Biochemist: The target is a pyridoxamine 5'-phosphate oxidase family protein from Burkholderia: MNDRAPLTDDAIAFIRERAFLIVATADAAGNSDCSYRGRQPRTDGSFEPLVDMPDRRTLVLPDFAGNNLFNTIGNLLVNPAIALLFVDFVRQTTWLVQGRATIDEDAGSRVHLWPDARRYVVVEVEHAQARADAALPPLVLV

The starting antibody Fv, numbered sequentially along each chain, is: VH: QVQLVQSGAEVKKPGASVKVSCKAFGYTFLHYQIHWVRQAPGQGLEWVGWILPRLRLFRYAQKFQGRVTMTRDTSISTAYMELSRLRSDDTAVYYCARQAAPYLFGLASWGQGTMVTVSS VL: DIQMTQSPSSVSASVGDRVTIACQASQYVDGALNWYQQRPGKAPQLLIYKASSLQSGVPSRFSGSGSGTDFTLTINSLQPEDFATYYCQQEYESNWTFGGGTKLEIK

This is the structural model for those sequences.
């Protein structure tokens, strides 16, 4: 029952601090894909948000020309199951978000968060769960 | 300061539709969700749904699924709620309201309300 | 749907009194609970978010507590402007629900 929990305030805060995520999808036959997604840099050296979380059951990530989640998008067209993994090496914690995704093709080129996004992956969150993992290496961003 | 100004009262017959507008002032319209909440005369508050202007995303309360459409026009900073196949028990004041801040979902700023009366 | 049950449905009190209002969720909602005040003829106003955090501009005589399923709004030293209806509301699940309200009246 608790592993069906939506995004808590702790999950939202944790996810907002992440520089990257790992996304897992599979096609209709169960052939899996695992893809990395970092933040899109701006010309001033800052970064766009990694994701948006409009409510506790909705998580949105962008898809850009040139940094396409090509396998991810292809899998989601035939199998909406998705998992997102967020990692903090310093705190040795992960947050796993699982759910079902749809593709929003009508993203618009002038959306404030991601001006260059072609479309969005819209995740209906089925559960979000933190895990402490003392085996995570103490890595930091340089 | 933040201000939400709604369209005027409406009187409708059963089976008709109504479209209520909510014009936003004093903040960047794209940044914040607009929620719709209704209140029948003498009754409590009932959530109808939200729209996120920056992503053209929305979520509707299960009770209204199939009868409500939420839209927006970013050029005039205006959100809309349309409710179709009206019944007498849809008679209520309809409020628009804005979330307090990004990732603070409590409804801090409210419009003045729009009375919708459904009668034969 | 998560049903939110408020008690009492109404309460009579005098200026200067302390009042507590209870809100119970039918399912676990963590701390994803908001409180609103609605004065007669006015739109609601946010008082408390995240169960216990005071919204900007709200007097310190208001406080909220609780987590999980059981929540309380407390008003210390009632003022004339506090006679209103109070609603709790959960944002834990995507289908938001309000409590039925508690009407606070002059004794």

Structural biologist: All structures and outcomes here are computed predictions, plausible but not checked by measurement.

Biochemist: What happens in the first round, with heavy-chain R54K + light-chain Y92W?

Structural biologist: R54 forms a salt bridge with target D52 and touches L113, while Y92 rests against target P6. Predicted binding is essentially unchanged, so the starting design remains the parent. Lysine keeps the bridge and contacts target H112, and tryptophan covers target P6 and T8. Conserving the charge and the aromatic ring probably preserves both roles.

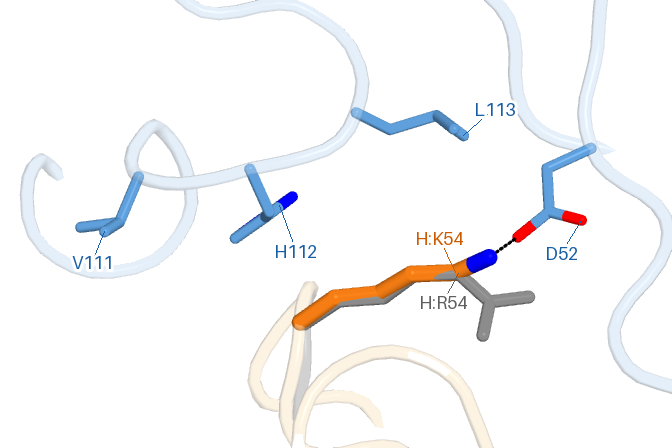
Heavy-chain R54K, with the old side chain gray, the new one orange, and target D52, H112 and L113 blue. Only one of the repeated predictions is pictured each time, with dashes for its possible hydrogen bonds; the text goes by what most predictions agree on, which may be fewer bonds.

Biochemist: And heavy-chain H31F + R54G with light-chain A32L?

Structural biologist: H31 has no steady partner, R54 pairs with target D52, and A32 touches target R56. The modelled interaction gets much weaker, with no reliable binding pose. Glycine cannot form the bridge and leucine may crowd its neighbour, but the effects cannot be separated.

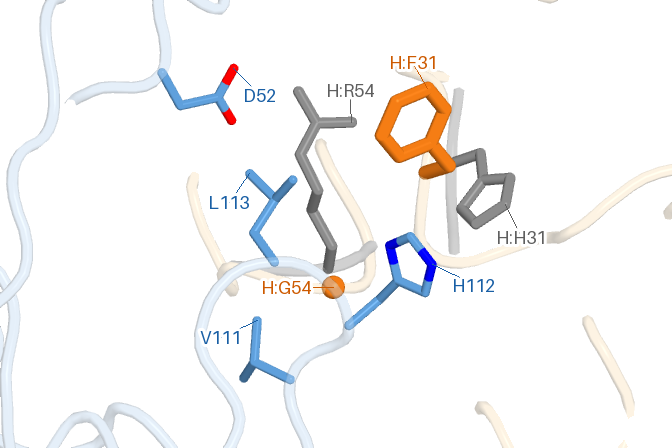
Heavy-chain R54G + H31F overlaid on the parent's pose, near target D52, H112 and L113.

Biochemist: What about heavy-chain R59H + light-chain Y92Q?

Structural biologist: R59 bridges target D55 and E124 and hydrogen-bonds to T58; Y92 lies against target P6. The pair is predicted to diminish binding sharply, leaving the new contacts uncertain. Histidine, shorter and mostly neutral, probably cannot serve both acids.

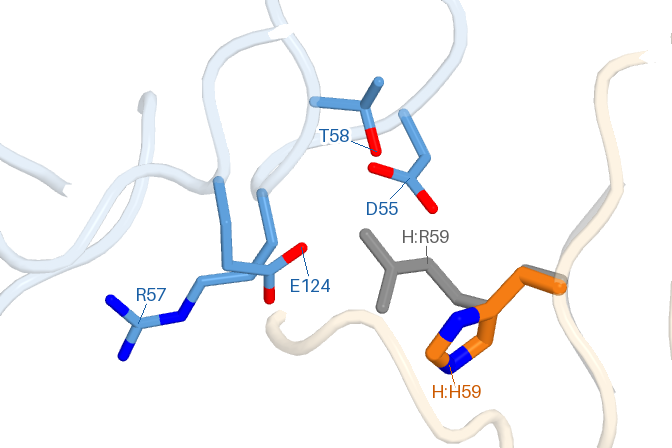
Heavy-chain R59H overlaid on the parent's pose, near target D55, T58 and E124.

Biochemist: How does heavy-chain F105R + light-chain Y92V fare?

Structural biologist: F105 sits against target P54 and D55, and Y92 against target P6. Expected binding falls steeply, and the antibody cannot be placed reliably. Aromatic rings stack well on proline, so removing both may be costly.

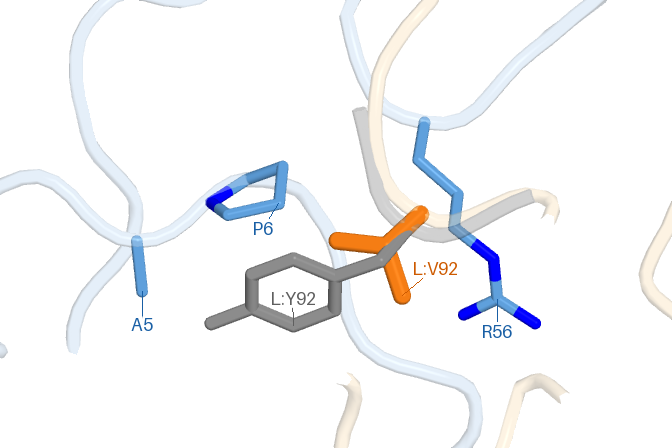
Light-chain Y92V overlaid on the parent's pose, near target A5, P6 and R56.

Biochemist: And heavy-chain L57Y with light-chain Y92N + S94N?

Structural biologist: The original residues touch target V122, P6 and R57, respectively. The modelled interaction becomes far weaker, with no trustworthy arrangement. Tyrosine may be too bulky at position 57, and asparagine may cover the proline poorly.

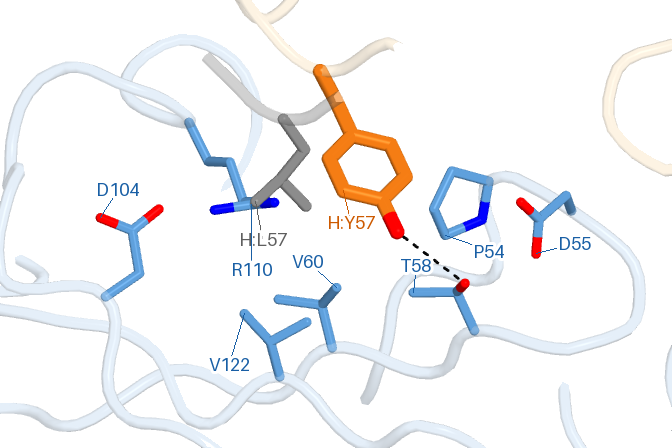
Heavy-chain L57Y beside target T58, V60 and V122.

Biochemist: What does heavy-chain R59L + light-chain S94W do?

Structural biologist: R59 engages target D55, T58 and E124, and S94 touches target R57. A large loss of binding is predicted. No clear pose emerges, but leucine cannot supply arginine's charge or hydrogen bonds, and tryptophan may not fit in serine's place.

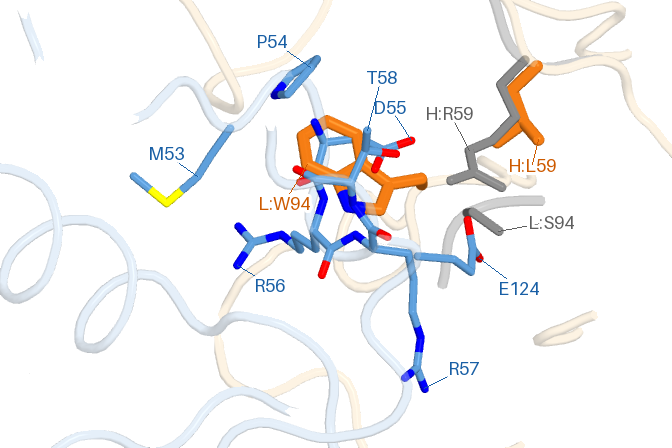
Light-chain S94W + heavy-chain R59L overlaid on the parent's pose, near target D55, R57 and E124.

Biochemist: How about heavy-chain R54H + Y103I?

Structural biologist: R54 pairs with target D52. Y103 nestles against target I12, R16 and M53, hydrogen-bonding to D52 and the M53 backbone. The modelled interaction gets weaker. Histidine retains only target L113, isoleucine only target R16, and heavy-chain F105 loses target P54 and D55. Giving up both links to D52, along with that packing, probably explains it.

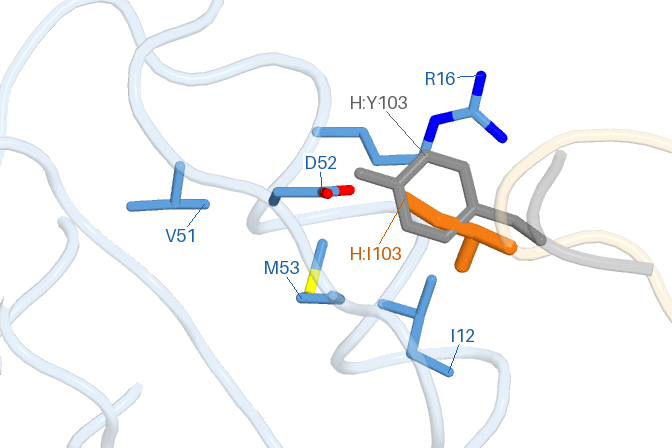
Heavy-chain Y103I beside target I12, R16, D52 and M53.

Biochemist: And heavy-chain R54Q + R59Y?

Structural biologist: Between them, these arginines bridge target D52, D55 and E124. Replacing them is predicted to diminish binding greatly. The pose is unresolved, but neutral side chains presumably complement this acidic surface poorly.

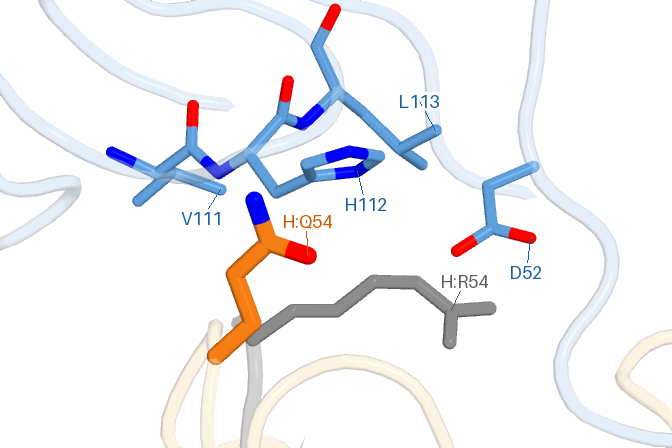
Heavy-chain R54Q overlaid on the parent's pose, near target D52, H112 and L113.

Biochemist: What follows from heavy-chain R54N + F105R with light-chain K50R?

Structural biologist: R54 pairs with target D52, F105 covers target P54 and D55, and K50 touches target D9. Computed binding is much weaker, without dependable contacts to inspect. The missing bridge and ring seem likelier causes than the conservative K50R.

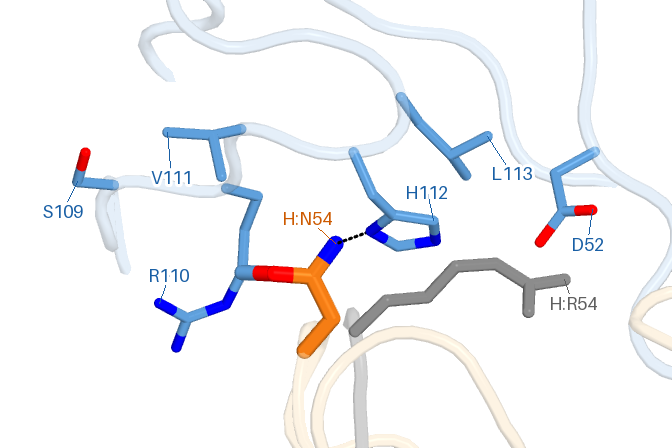
Heavy-chain R54N beside target D52, R110, H112 and L113.

Biochemist: What about heavy-chain R56Y + F105T with light-chain Y92R?

Structural biologist: Heavy-chain R56 bridges target D106, F105 meets target P54 and D55, and Y92 meets target P6. The modelled interaction weakens drastically, and its geometry is uncertain. As in round four, both rings beside target prolines disappear, a possible shared cause.

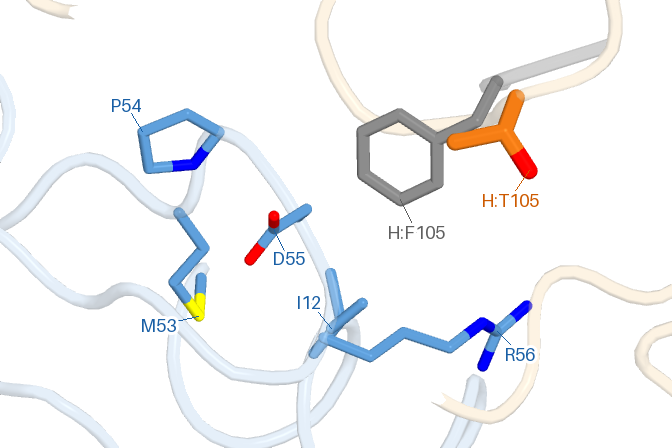
Heavy-chain F105T overlaid on the parent's pose, near target P54, D55 and R56.

Biochemist: And heavy-chain R59E + Y103F?

Structural biologist: R59 pairs with target D55 and E124, while Y103 hydrogen-bonds to target D52 and M53. Predicted binding drops severely, leaving no convincing pose. Glutamate probably repels the acids that arginine attracts; the cost of losing the tyrosine hydroxyl is not isolated.

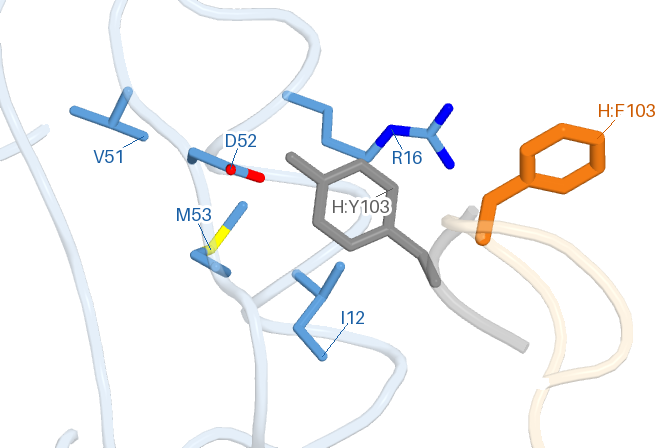
Heavy-chain Y103F overlaid on the parent's pose, near target R16, D52 and M53.

Biochemist: How does heavy-chain H31N with light-chain K50H + Y92I compare?

Structural biologist: H31 makes no lasting contact, K50 touches target D9, and Y92 touches target P6. These mutations are predicted to diminish binding. Both light-chain replacements keep their partners, but target D55 loses its bridge to heavy-chain R59 and gains a hydrogen bond to light-chain S94. That may be a poor exchange, though its cause is unclear.

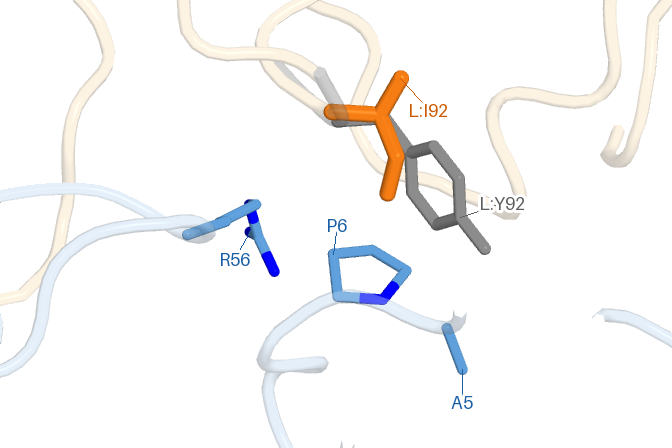
Light-chain Y92I beside target A5, P6 and R56.

Biochemist: What about heavy-chain L104E + light-chain E91D?

Structural biologist: L104 has no steady partner. E91 holds target R56 through a salt bridge and a backbone hydrogen bond, but lies near the like-charged target D9. The modelled interaction gets stronger, and this becomes the parent. Aspartate keeps both bonds without approaching D9, so its shorter side chain may relieve repulsion. Heavy-chain F105 also gains contact with target R56. E104 makes no steady contact, though it could still contribute.

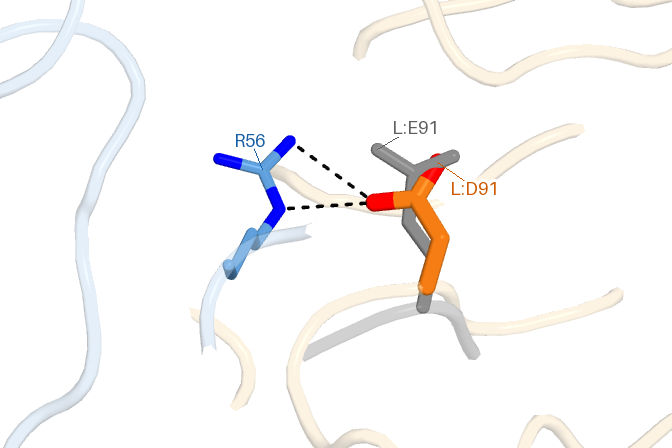
Light-chain E91D beside target R56.

Biochemist: On that parent, what does heavy-chain R54K + L57D + R59Y do?

Structural biologist: Here R54 bridges target D52, L57 touches target V122, and R59 engages target D55 and T58. Binding is predicted to be far weaker, with no settled pose. Since round one tolerates R54K, suspicion falls on losing R59 and putting a charge against a hydrophobic surface.

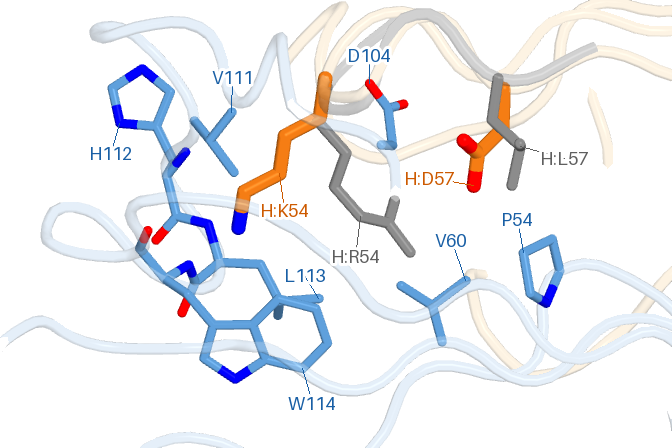
Heavy-chain L57D + R54K overlaid on the parent's pose, near target V60, H112 and L113.

Biochemist: And heavy-chain Y103F + light-chain A32L?

Structural biologist: Y103 contacts target I12, R16 and M53 and hydrogen-bonds to D52; A32 just grazes target R56. The modelled interaction gets much weaker, and the contacts become unreliable. The lost hydroxyl may matter, but Y103I also removes it in a round with a smaller predicted loss, so crowding by A32L may contribute.

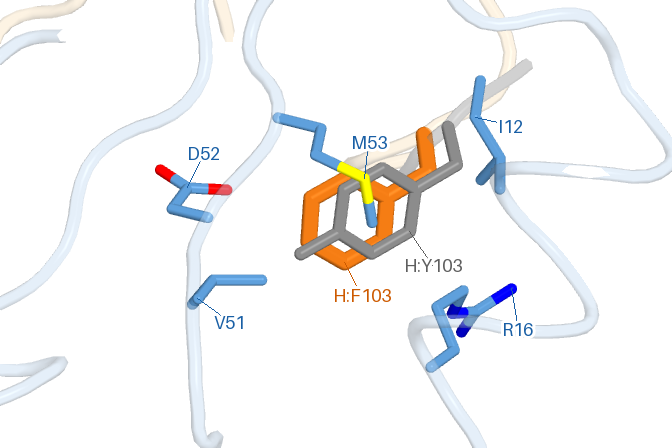
Heavy-chain Y103F overlaid on the parent's pose, near target I12, D52 and M53.

Biochemist: What happens with heavy-chain R56G and light-chain A32N + W96F?

Structural biologist: Heavy-chain R56 bridges target D106, A32 brushes target R56, and W96 has no stable contact. The combination is predicted to boost binding and becomes the parent. Glycine gives up the bridge, but N32 settles against target R56 and F96 against target D55. Heavy-chain R54 gains a backbone hydrogen bond with target L113, and heavy-chain L55 adds target D52 and L113. A few contacts disappear, including heavy-chain L57 with target V122. Glycine may let its loop seat more closely, and polar asparagine may suit the target arginine better than leucine does, but no mutation earns individual credit.

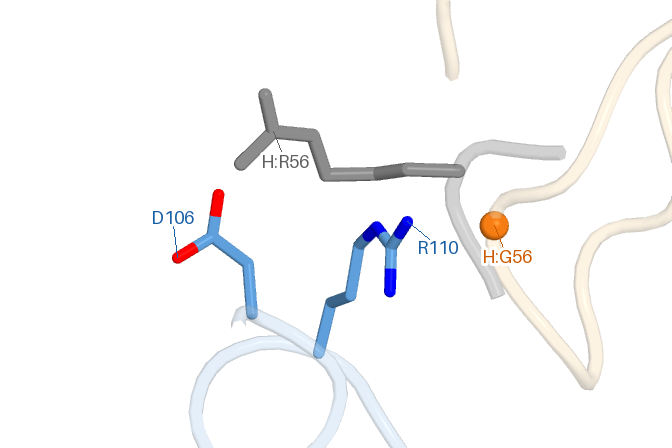
Heavy-chain R56G beside target D106 and R110.

Biochemist: And heavy-chain P53N + light-chain S94R?

Structural biologist: P53 skims target H112, and S94 touches target R57. The pair is predicted to diminish binding greatly, so the parent stays. N53 has no steady partner. R94 bridges target E124, but heavy-chain R59 loses that same bridge. Heavy-chain R72 also releases target R110, and light-chain F96 leaves target D55. The arginines may compete for E124, and removing proline may loosen the loop.

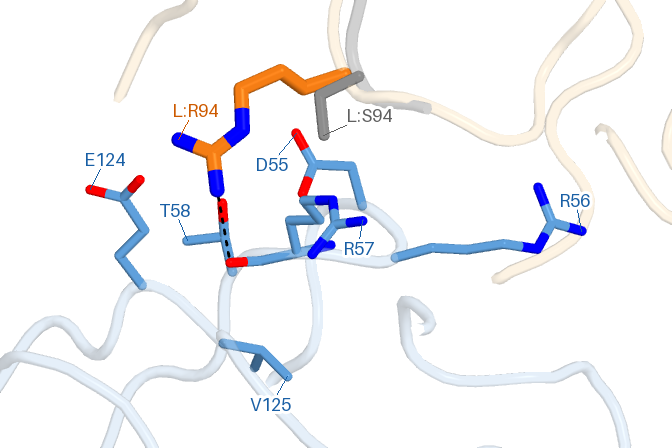
Light-chain S94R beside target D55, R57 and E124.

Biochemist: Which design is best overall?

Structural biologist: The one from round sixteen, carrying heavy-chain R56G + L104E and light-chain A32N + E91D + W96F. Its modelled interaction is far stronger than the starting design's, with a confidently predicted interface. Its sequence is: VH: QVQLVQSGAEVKKPGASVKVSCKAFGYTFLHYQIHWVRQAPGQGLEWVGWILPRLGLFRYAQKFQGRVTMTRDTSISTAYMELSRLRSDDTAVYYCARQAAPYEFGLASWGQGTMVTVSS VL: DIQMTQSPSSVSASVGDRVTIACQASQYVDGNLNWYQQRPGKAPQLLIYKASSLQSGVPSRFSGSGSGTDFTLTINSLQPEDFATYYCQQDYESNFTFGGGTKLEIK

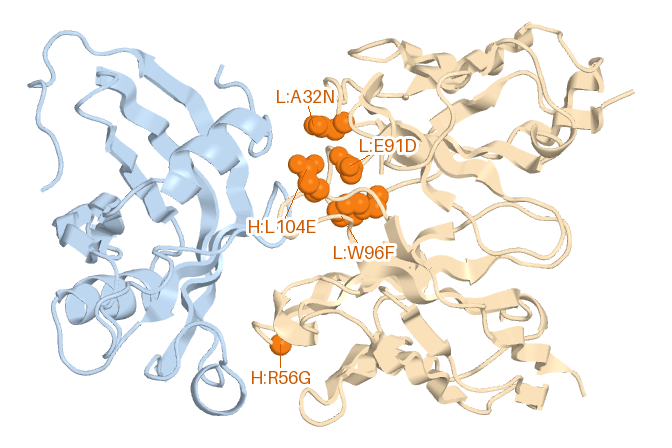
The final complex, with the target pale blue, the antibody pale orange, and side chains that differ from the start as orange spheres.

Biochemist: So what does this target want from a binder?

Structural biologist: The predictions favor charge matching and close packing around target residues 52 to 57. On the heavy chain, that means arginine at 59 for target D55 and E124, and arginine or lysine at 54 for target D52. Heavy-chain W50 and F105 provide rings against target P54, heavy-chain Y103 combines packing with a hydrogen bond, and heavy-chain L55 and L57 cover target V60 and Y120. Heavy-chain 56 can do without its charge.

On the light chain, they favor a short acid at 91 and asparagine at 32 for target R56, glutamate at 93 for target R57, an aromatic ring at 92 for target P6, and phenylalanine at 96 for target D55.

Because mutations always come in combination, individual preferences remain inferences. Still, the predictions argue against replacing heavy-chain R59, Y103 or F105, neutralizing heavy-chain 54, or placing leucine at light-chain 32 or a large side chain at light-chain 94.